# A Nanobody Against a YCII-Related Domain: Mutations at the Interface

A single tyrosine sits in the site this nanobody is aimed at: a flat aromatic ring on a strand of the target, with oily, acidic and basic side chains around it. The target is a YCII-related domain-containing protein from the Terrabacteria group.

Target sequence: MQFDRFTITLLVLRPDAPELDEAAADALQDAHMAHLADLHEAGHLLAAGPLLGDPDRRFRGLSILNVDPERARALKEDDPAVRAGLYTIEAYPWIVPGGAMAFSPARFPRSMADARSVSSTDGREE

Starting nanobody sequence: QVQLVESGGGLVQTGGSLRLSCAASGRTGSIFAMGWFRQAPGKEREFVSSIVMVAGTTFYANSVKGRFTISRDNAKNTVYLQMNSLKAEDTAVYYCAARTRWLDDYDKPSSYRYWGQGTQVTVSS

Numbering runs sequentially along each chain, not by an antibody scheme. Everything below is computed, not measured: a model supplies both the structures and the judgments of binding.

That tyrosine is Tyr87. Target residues Leu11, Met33, Pro50, Leu52 and Met112 offer nonpolar surface. Target Glu22 and Asp26 carry negative charge, while target Arg57, Arg60 and Arg116 carry positive charge. The starting binder meets this surface mostly through CDR3, with help from CDR1 and CDR2. Each trial below changes the parent, meaning the best design so far.

## Trial 1: G29S and R101L

Once the G29S and R101L variant is adopted, the binder is predicted to bind the target far more loosely. In the parent, binder Gly29 in CDR1 has no steady contact. Binder Arg101 in CDR3 packs against target Ala25, Gln29 and Met112 and forms a salt bridge with target Asp26. Leucine has no charge, so it cannot keep that salt bridge, which may be part of the loss. The model settles on no reliable placement for either new side chain, and the two mutations arrive together, so the blame can't be divided. The parent is unchanged.

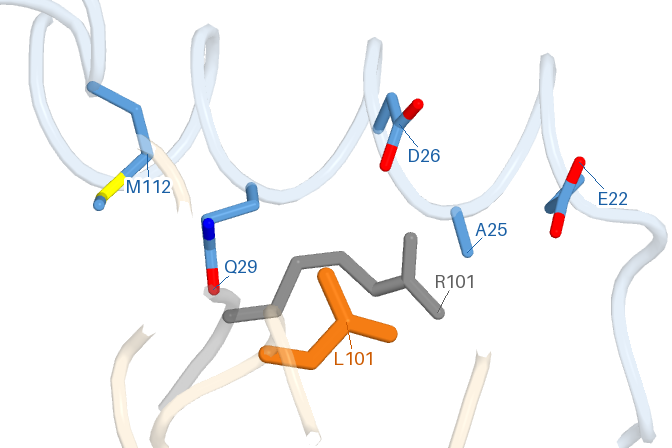
Close-up of R101L, with the old side chain in gray, the new one in orange and target residues Glu22, Ala25, Asp26, Gln29 and Met112 in blue. Here and below, any dashes link polar atoms that lie close in one sampled model; a bond that most other predictions lack is treated as absent in the text.

## Trial 2: D105N

Here's the takeaway for D105N: predicted binding deteriorates. Binder Asp105, in CDR3, starts with a salt bridge to target Arg60. Asparagine keeps only a hydrogen bond there, and losing the negative charge probably weakens the pairing. The pose also shifts: binder Phe32 leaves target Pro50 and binder Asp107 loses its salt bridge with target Arg57. New packing by binder Phe59 on target Leu52 and by binder Tyr106 on target Pro55 doesn't make up for this. Asp105 stays in the parent.

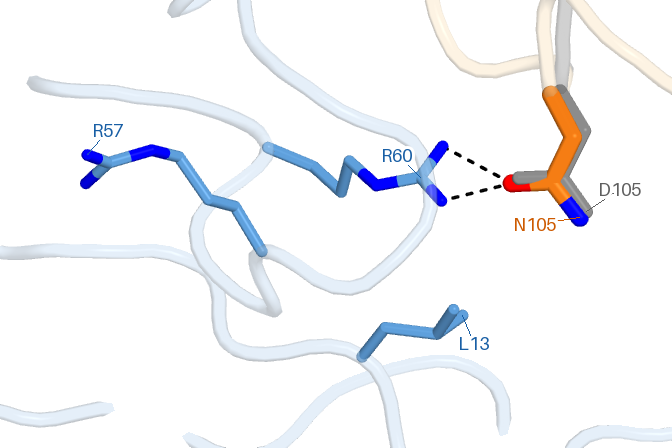
Close-up of D105N beside target residues Leu13, Arg57 and Arg60.

## Trial 3: R101K

The binder bearing R101K is predicted to stick to the target far worse than the parent. This mutation tests binder position 101 alone. Arginine there packs on target Ala25, Gln29 and Met112 and pairs with target Asp26. Lysine is also positively charged, so charge by itself does not seem to be enough. The model finds no dependable position for the lysine, so the contacts cannot say what fails. Arg101 remains.

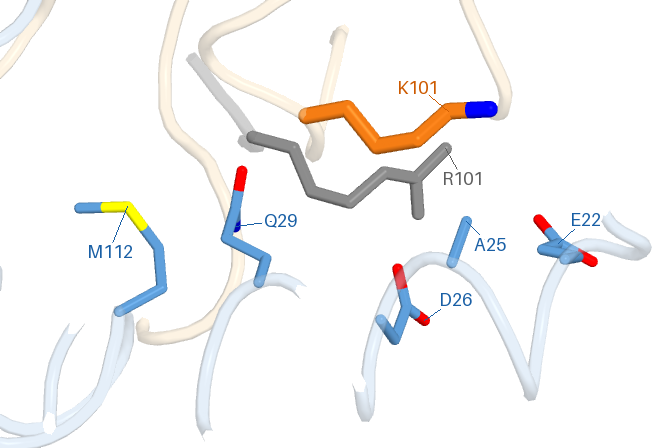
Close-up of R101K near target residues Glu22, Ala25, Asp26, Gln29 and Met112.

## Trial 4: D107W

Think of D107W as a downgrade to predicted binding. Binder Asp107, in CDR3, holds target Arg57 through a salt bridge. Tryptophan still packs on that arginine but has no charge to offer it, which is a likely reason for the loss. The pose moves as well, and binder Phe32 gives up target Pro50 while the backbone of binder Leu103 gives up its hydrogen bond to target Gln29. The parent keeps Asp107.

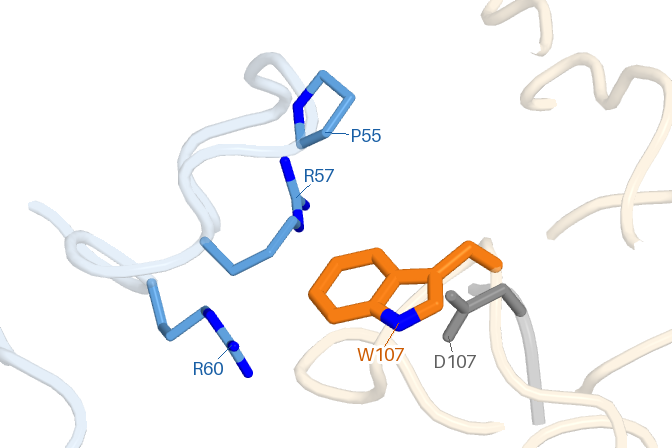
Close-up of D107W with target residues Pro55, Arg57 and Arg60.

## Trial 5: S30R, L103Y and D105N

Binding verdict, S30R, L103Y and D105N in the binder: improved, by the model's prediction. In CDR1, binder Ser30 packs on target Arg116, whereas Arg30 forms salt bridges with target Asp26 and Asp30. In CDR3, binder Leu103 packs on target Gln29, His32 and Tyr87. Tyr103 covers target Leu11, His32, Pro50, Arg60, Gly61 and Tyr87, and adds a hydrogen bond to His32. Binder Asn105 is left with only slight contact to target Arg60.

The pose shifts, and the backbones of binder Thr28 and Ile31 now hydrogen-bond to target Arg116. A larger aromatic side chain at 103 plausibly helps, but this trial cannot separate the three mutations. All three carry forward into the new parent.

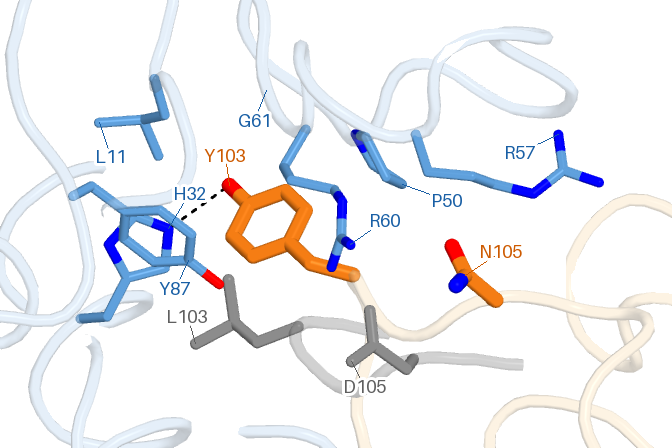
Close-up of L103Y and D105N with target residues Leu11, His32, Pro50, Arg57, Arg60, Gly61 and Tyr87.

## Trial 6: R30K, Y103E and R113N

Once the R30K, Y103E and R113N variant is adopted, the binder is expected to bind the target far more loosely. The parent has binder Arg30 paired with target Asp26 and Asp30, binder Tyr103 spread over the patch around target Tyr87, and binder Arg113, in CDR3, in a salt bridge with target Glu22. None of the replacements gets a trustworthy placement. Glutamate gives up the aromatic ring and asparagine gives up a positive charge, and either could hurt, but the trial cannot rank them. The parent stands.

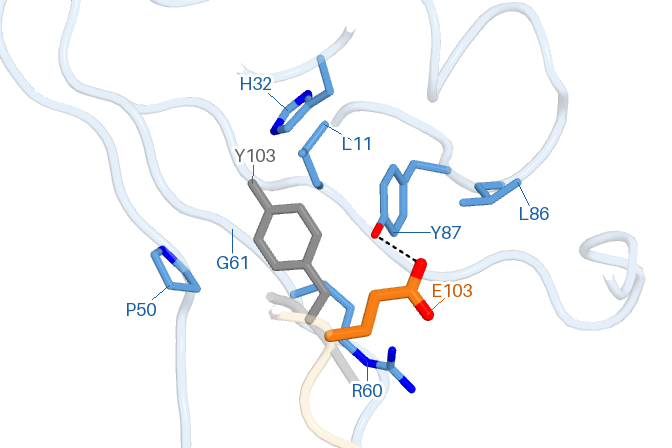
Close-up of Y103E with target residues Leu11, His32, Pro50, Arg60, Gly61, Leu86 and Tyr87.

## Trial 7: F32Y and T100G

Here's the takeaway for F32Y and T100G: predicted binding deteriorates badly. Binder Phe32, in CDR1, packs on target Leu52 and Met112. Binder Thr100, in CDR3, makes a backbone hydrogen bond to target Gln29. Tyrosine brings a polar hydroxyl toward a nonpolar pair, which may be unwelcome. However, neither new residue is placed reliably, and the two changes are not tested apart. Phe32 and Thr100 are kept.

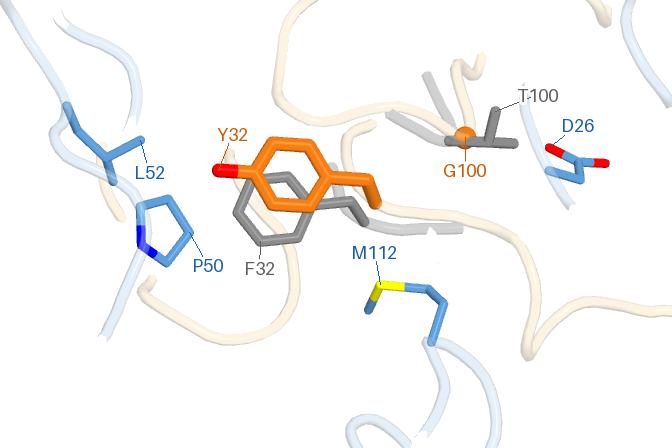
Close-up of F32Y and T100G with target residues Asp26, Pro50, Leu52 and Met112.

## Trial 8: Y103L

The binder bearing Y103L is predicted to stick to the target far worse than the parent. This puts back the starting residue at binder position 103 while Arg30 and Asn105 stay. Leucine still packs on target His32, Pro50, Arg60 and Tyr87, and its backbone still bonds to Arg60. It loses target Leu11 and Gly61 and the hydrogen bond to His32. Leucine has neither an aromatic ring nor a hydroxyl, which probably accounts for much of the drop. New packing by neighboring binder residues does not rescue it. Tyr103 stays, now with support of its own.

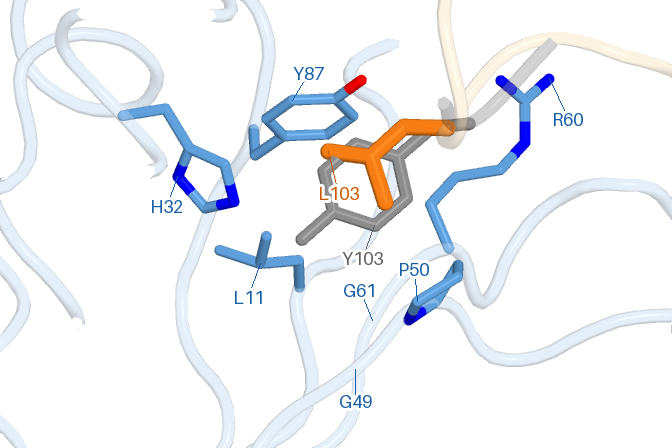
Close-up of Y103L with target residues Leu11, His32, Gly49, Pro50, Arg60, Gly61 and Tyr87.

## Trial 9: W102F

Think of W102F as an upgrade to predicted binding. Binder Trp102, in CDR3, packs on target Met33 and Pro50 while its backbone hydrogen-bonds to target Gln29. Phenylalanine keeps all of that and also packs on target Gln29 and His32. A smaller aromatic ring may simply suit this space better. Phe102 joins Arg30, Tyr103 and Asn105 in the parent.

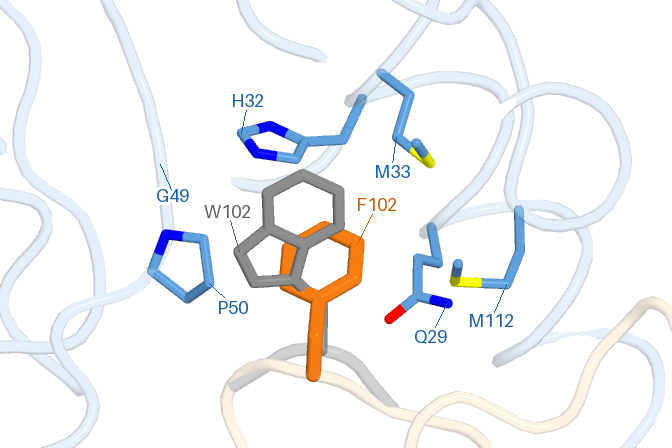
Close-up of W102F with target residues Gln29, His32, Met33, Gly49, Pro50 and Met112.

## Trial 10: A55G, Y103L and N105G

Binding verdict, A55G, Y103L and N105G in the binder: much worsened, as modelled. Binder position 55, in CDR2, has no steady target contact before or after. At 103, leucine again loses target Leu11, Gly61 and His32. Binder Asn105 had packed on target Pro55 and hydrogen-bonded to its backbone and to Arg60; glycine, with no side chain to offer, only grazes Arg57 and Arg60. The loss at 103 echoes the earlier single mutation, though the share due to N105G is unknown. The parent is unchanged.

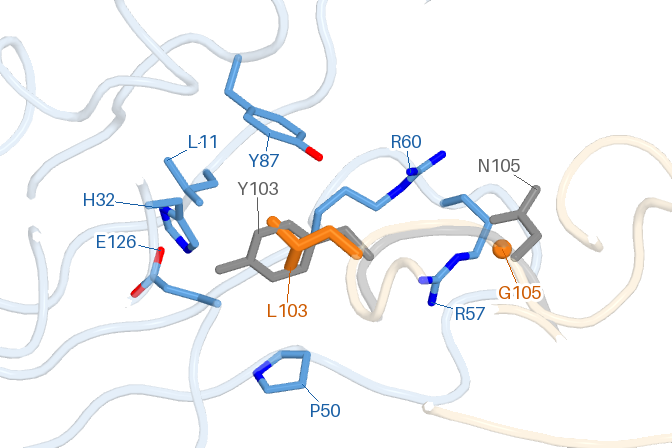
Close-up of Y103L and N105G with target residues Leu11, His32, Pro50, Arg57, Arg60, Tyr87 and Glu126.

## Trial 11: F32W and F102Y

Once the F32W and F102Y variant is adopted, the binder is predicted to bind the target far more loosely. Tryptophan at binder position 32 keeps target Met112 but loses Leu52. Tyrosine at 102 retains the backbone bond to target Gln29 and gains a hydrogen bond to target His32, yet no longer packs on that histidine. The backbone bond between binder Gly29 and target Ala113 also disappears. The bulkier tryptophan may fit poorly, but the contacts do not settle which mutation costs more. Both phenylalanines stay.

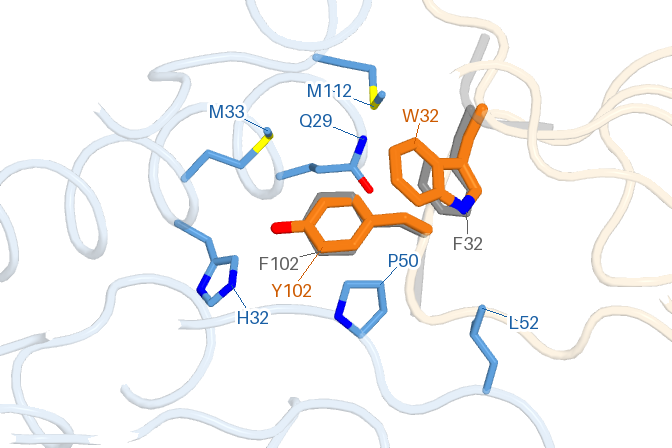
Close-up of F32W and F102Y with target residues Gln29, His32, Met33, Pro50, Leu52 and Met112.

## Trial 12: Y106V

Here's the takeaway for Y106V: predicted binding holds about steady. Binder Tyr106, in CDR3, packs on target Pro55. Valine is smaller and only brushes target Gly53. Losing the contact with so little effect suggests that the tyrosine contributes little here. With no clear gain, the parent keeps Tyr106.

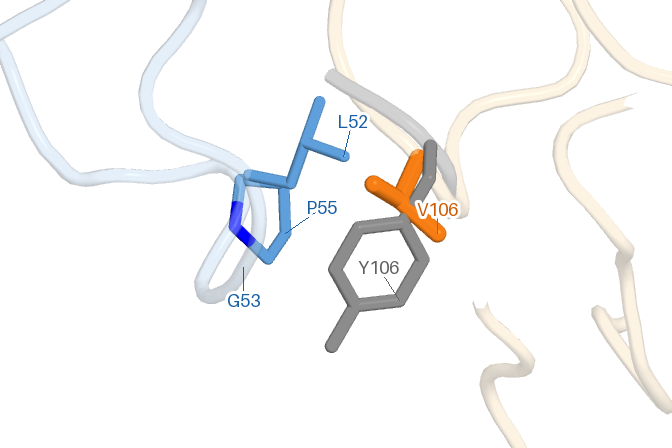
Close-up of Y106V with target residues Leu52, Gly53 and Pro55.

## Trial 13: R101L and Y106V

The binder bearing R101L and Y106V is predicted to stick to the target better than the parent. In this parent, binder Arg101 packs on target Ala25 but no longer has its salt bridge with Asp26. Leucine packs on both Ala25 and Gln29, and a nonpolar side chain plausibly suits the alanine. Valine at 106 again makes little contact. Since Y106V alone is about neutral, the gain seems to lean on R101L, although the pair may matter. Both mutations carry forward.

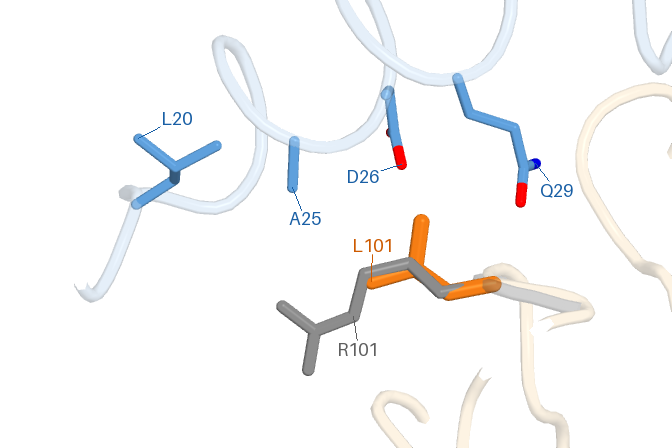
Close-up of R101L with target residues Leu20, Ala25, Asp26 and Gln29.

## Trial 14: R113S

Think of R113S as a severe downgrade to predicted binding. Binder Arg113 forms salt bridges with target Glu22 and Asp26. Serine is short and uncharged, and it hardly reaches Glu22. Losing a positive charge beside two acids is the likely cause. Binder Tyr114 now packs on Glu22, without making up the difference. Arg113 stays.

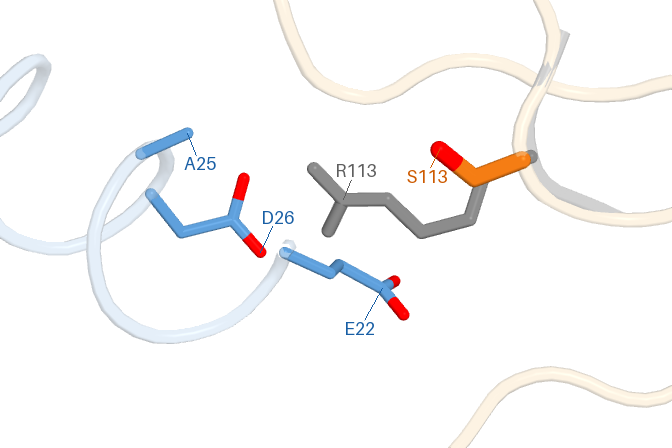
Close-up of R113S with target residues Glu22, Ala25 and Asp26.

## Trial 15: T28W, L101Y and Y103M

Binding verdict, T28W, L101Y and Y103M in the binder: much worsened, by prediction. Tryptophan at 28 keeps the backbone bond to target Arg116, and tyrosine at 101 still packs on target Ala25 and Gln29. The clearest change is at 103, where methionine keeps target Tyr87 but loses Leu11, His32, Pro50 and Gly61. Binder Arg113 also loses both salt bridges. Missing aromaticity at 103 may contribute, but the three mutations are not separated. The parent stands.

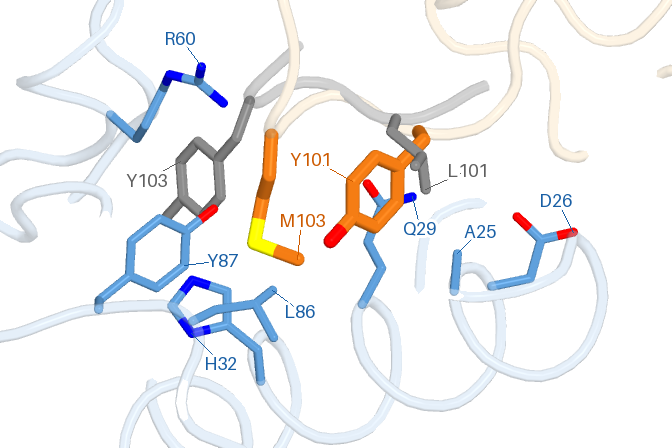
Close-up of L101Y and Y103M with target residues Ala25, Asp26, Gln29, His32, Arg60, Leu86 and Tyr87.

## Trial 16: G29R

The binder bearing G29R is predicted to stick to the target about as well as the parent. Binder Gly29 makes a backbone-to-backbone hydrogen bond with target Ala113. Arginine loses it but packs on target Ala113, Arg116 and Glu126. Attraction to the glutamate may be offset by repulsion from the arginine. Gly29 is retained.

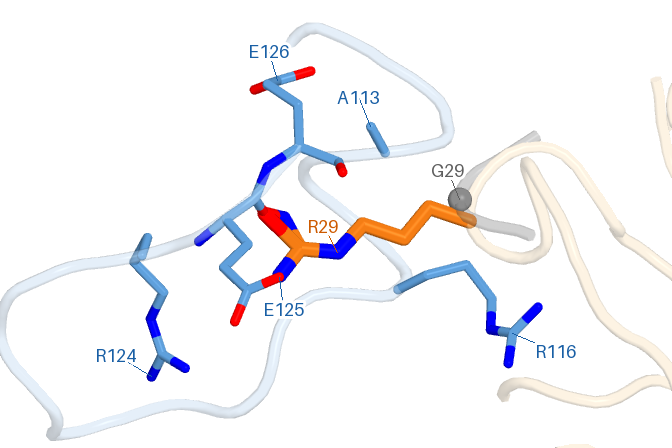
Close-up of G29R with target residues Ala113, Arg116, Arg124, Glu125 and Glu126.

## The Best Design

The best design is the parent set by R101L and Y106V. It carries S30R, R101L, W102F, L103Y, D105N and Y106V, and is predicted to bind far better than the starting nanobody.

Best nanobody sequence: QVQLVESGGGLVQTGGSLRLSCAASGRTGRIFAMGWFRQAPGKEREFVSSIVMVAGTTFYANSVKGRFTISRDNAKNTVYLQMNSLKAEDTAVYYCAARTLFYDNVDKPSSYRYWGQGTQVTVSS

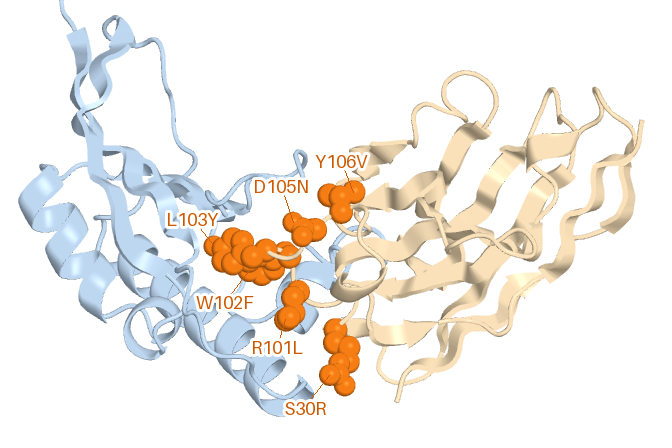
The whole final complex, with the target in pale blue, the binder in pale orange and the side chains that differ from the start as orange spheres.

## What This Target Wants From a Binder

The predictions favor a CDR3 built around tyrosine at 103. It lies over target Tyr87, His32 and Pro50, and leucine alone in its place is costly. Glutamate and methionine also fail there, though in company with other mutations.

Next to it, position 102 favors phenylalanine over tryptophan, against target Met33 and Pro50. Position 113 needs a positive charge, and arginine facing target Glu22 and Asp26 is the choice to protect. Position 101 depends on its surroundings: leucine does well in the later design, while lysine does badly in the starting one.

In CDR1, phenylalanine at 32 is the safest choice against target Leu52 and Met112, though its replacements were never tested alone. Arginine at 30 can pair with target Asp26, but its own contribution is unproven. Asparagine at 105 is worse alone in the starting design and acceptable alongside S30R and L103Y. Positions 29 and 106 tolerate the single changes tried, so they offer room to adjust other properties.

What to avoid is removing the aromatic ring at 103, stripping the charge from 113, or trading Asp107 for a bulky neutral side chain, at least in the starting design.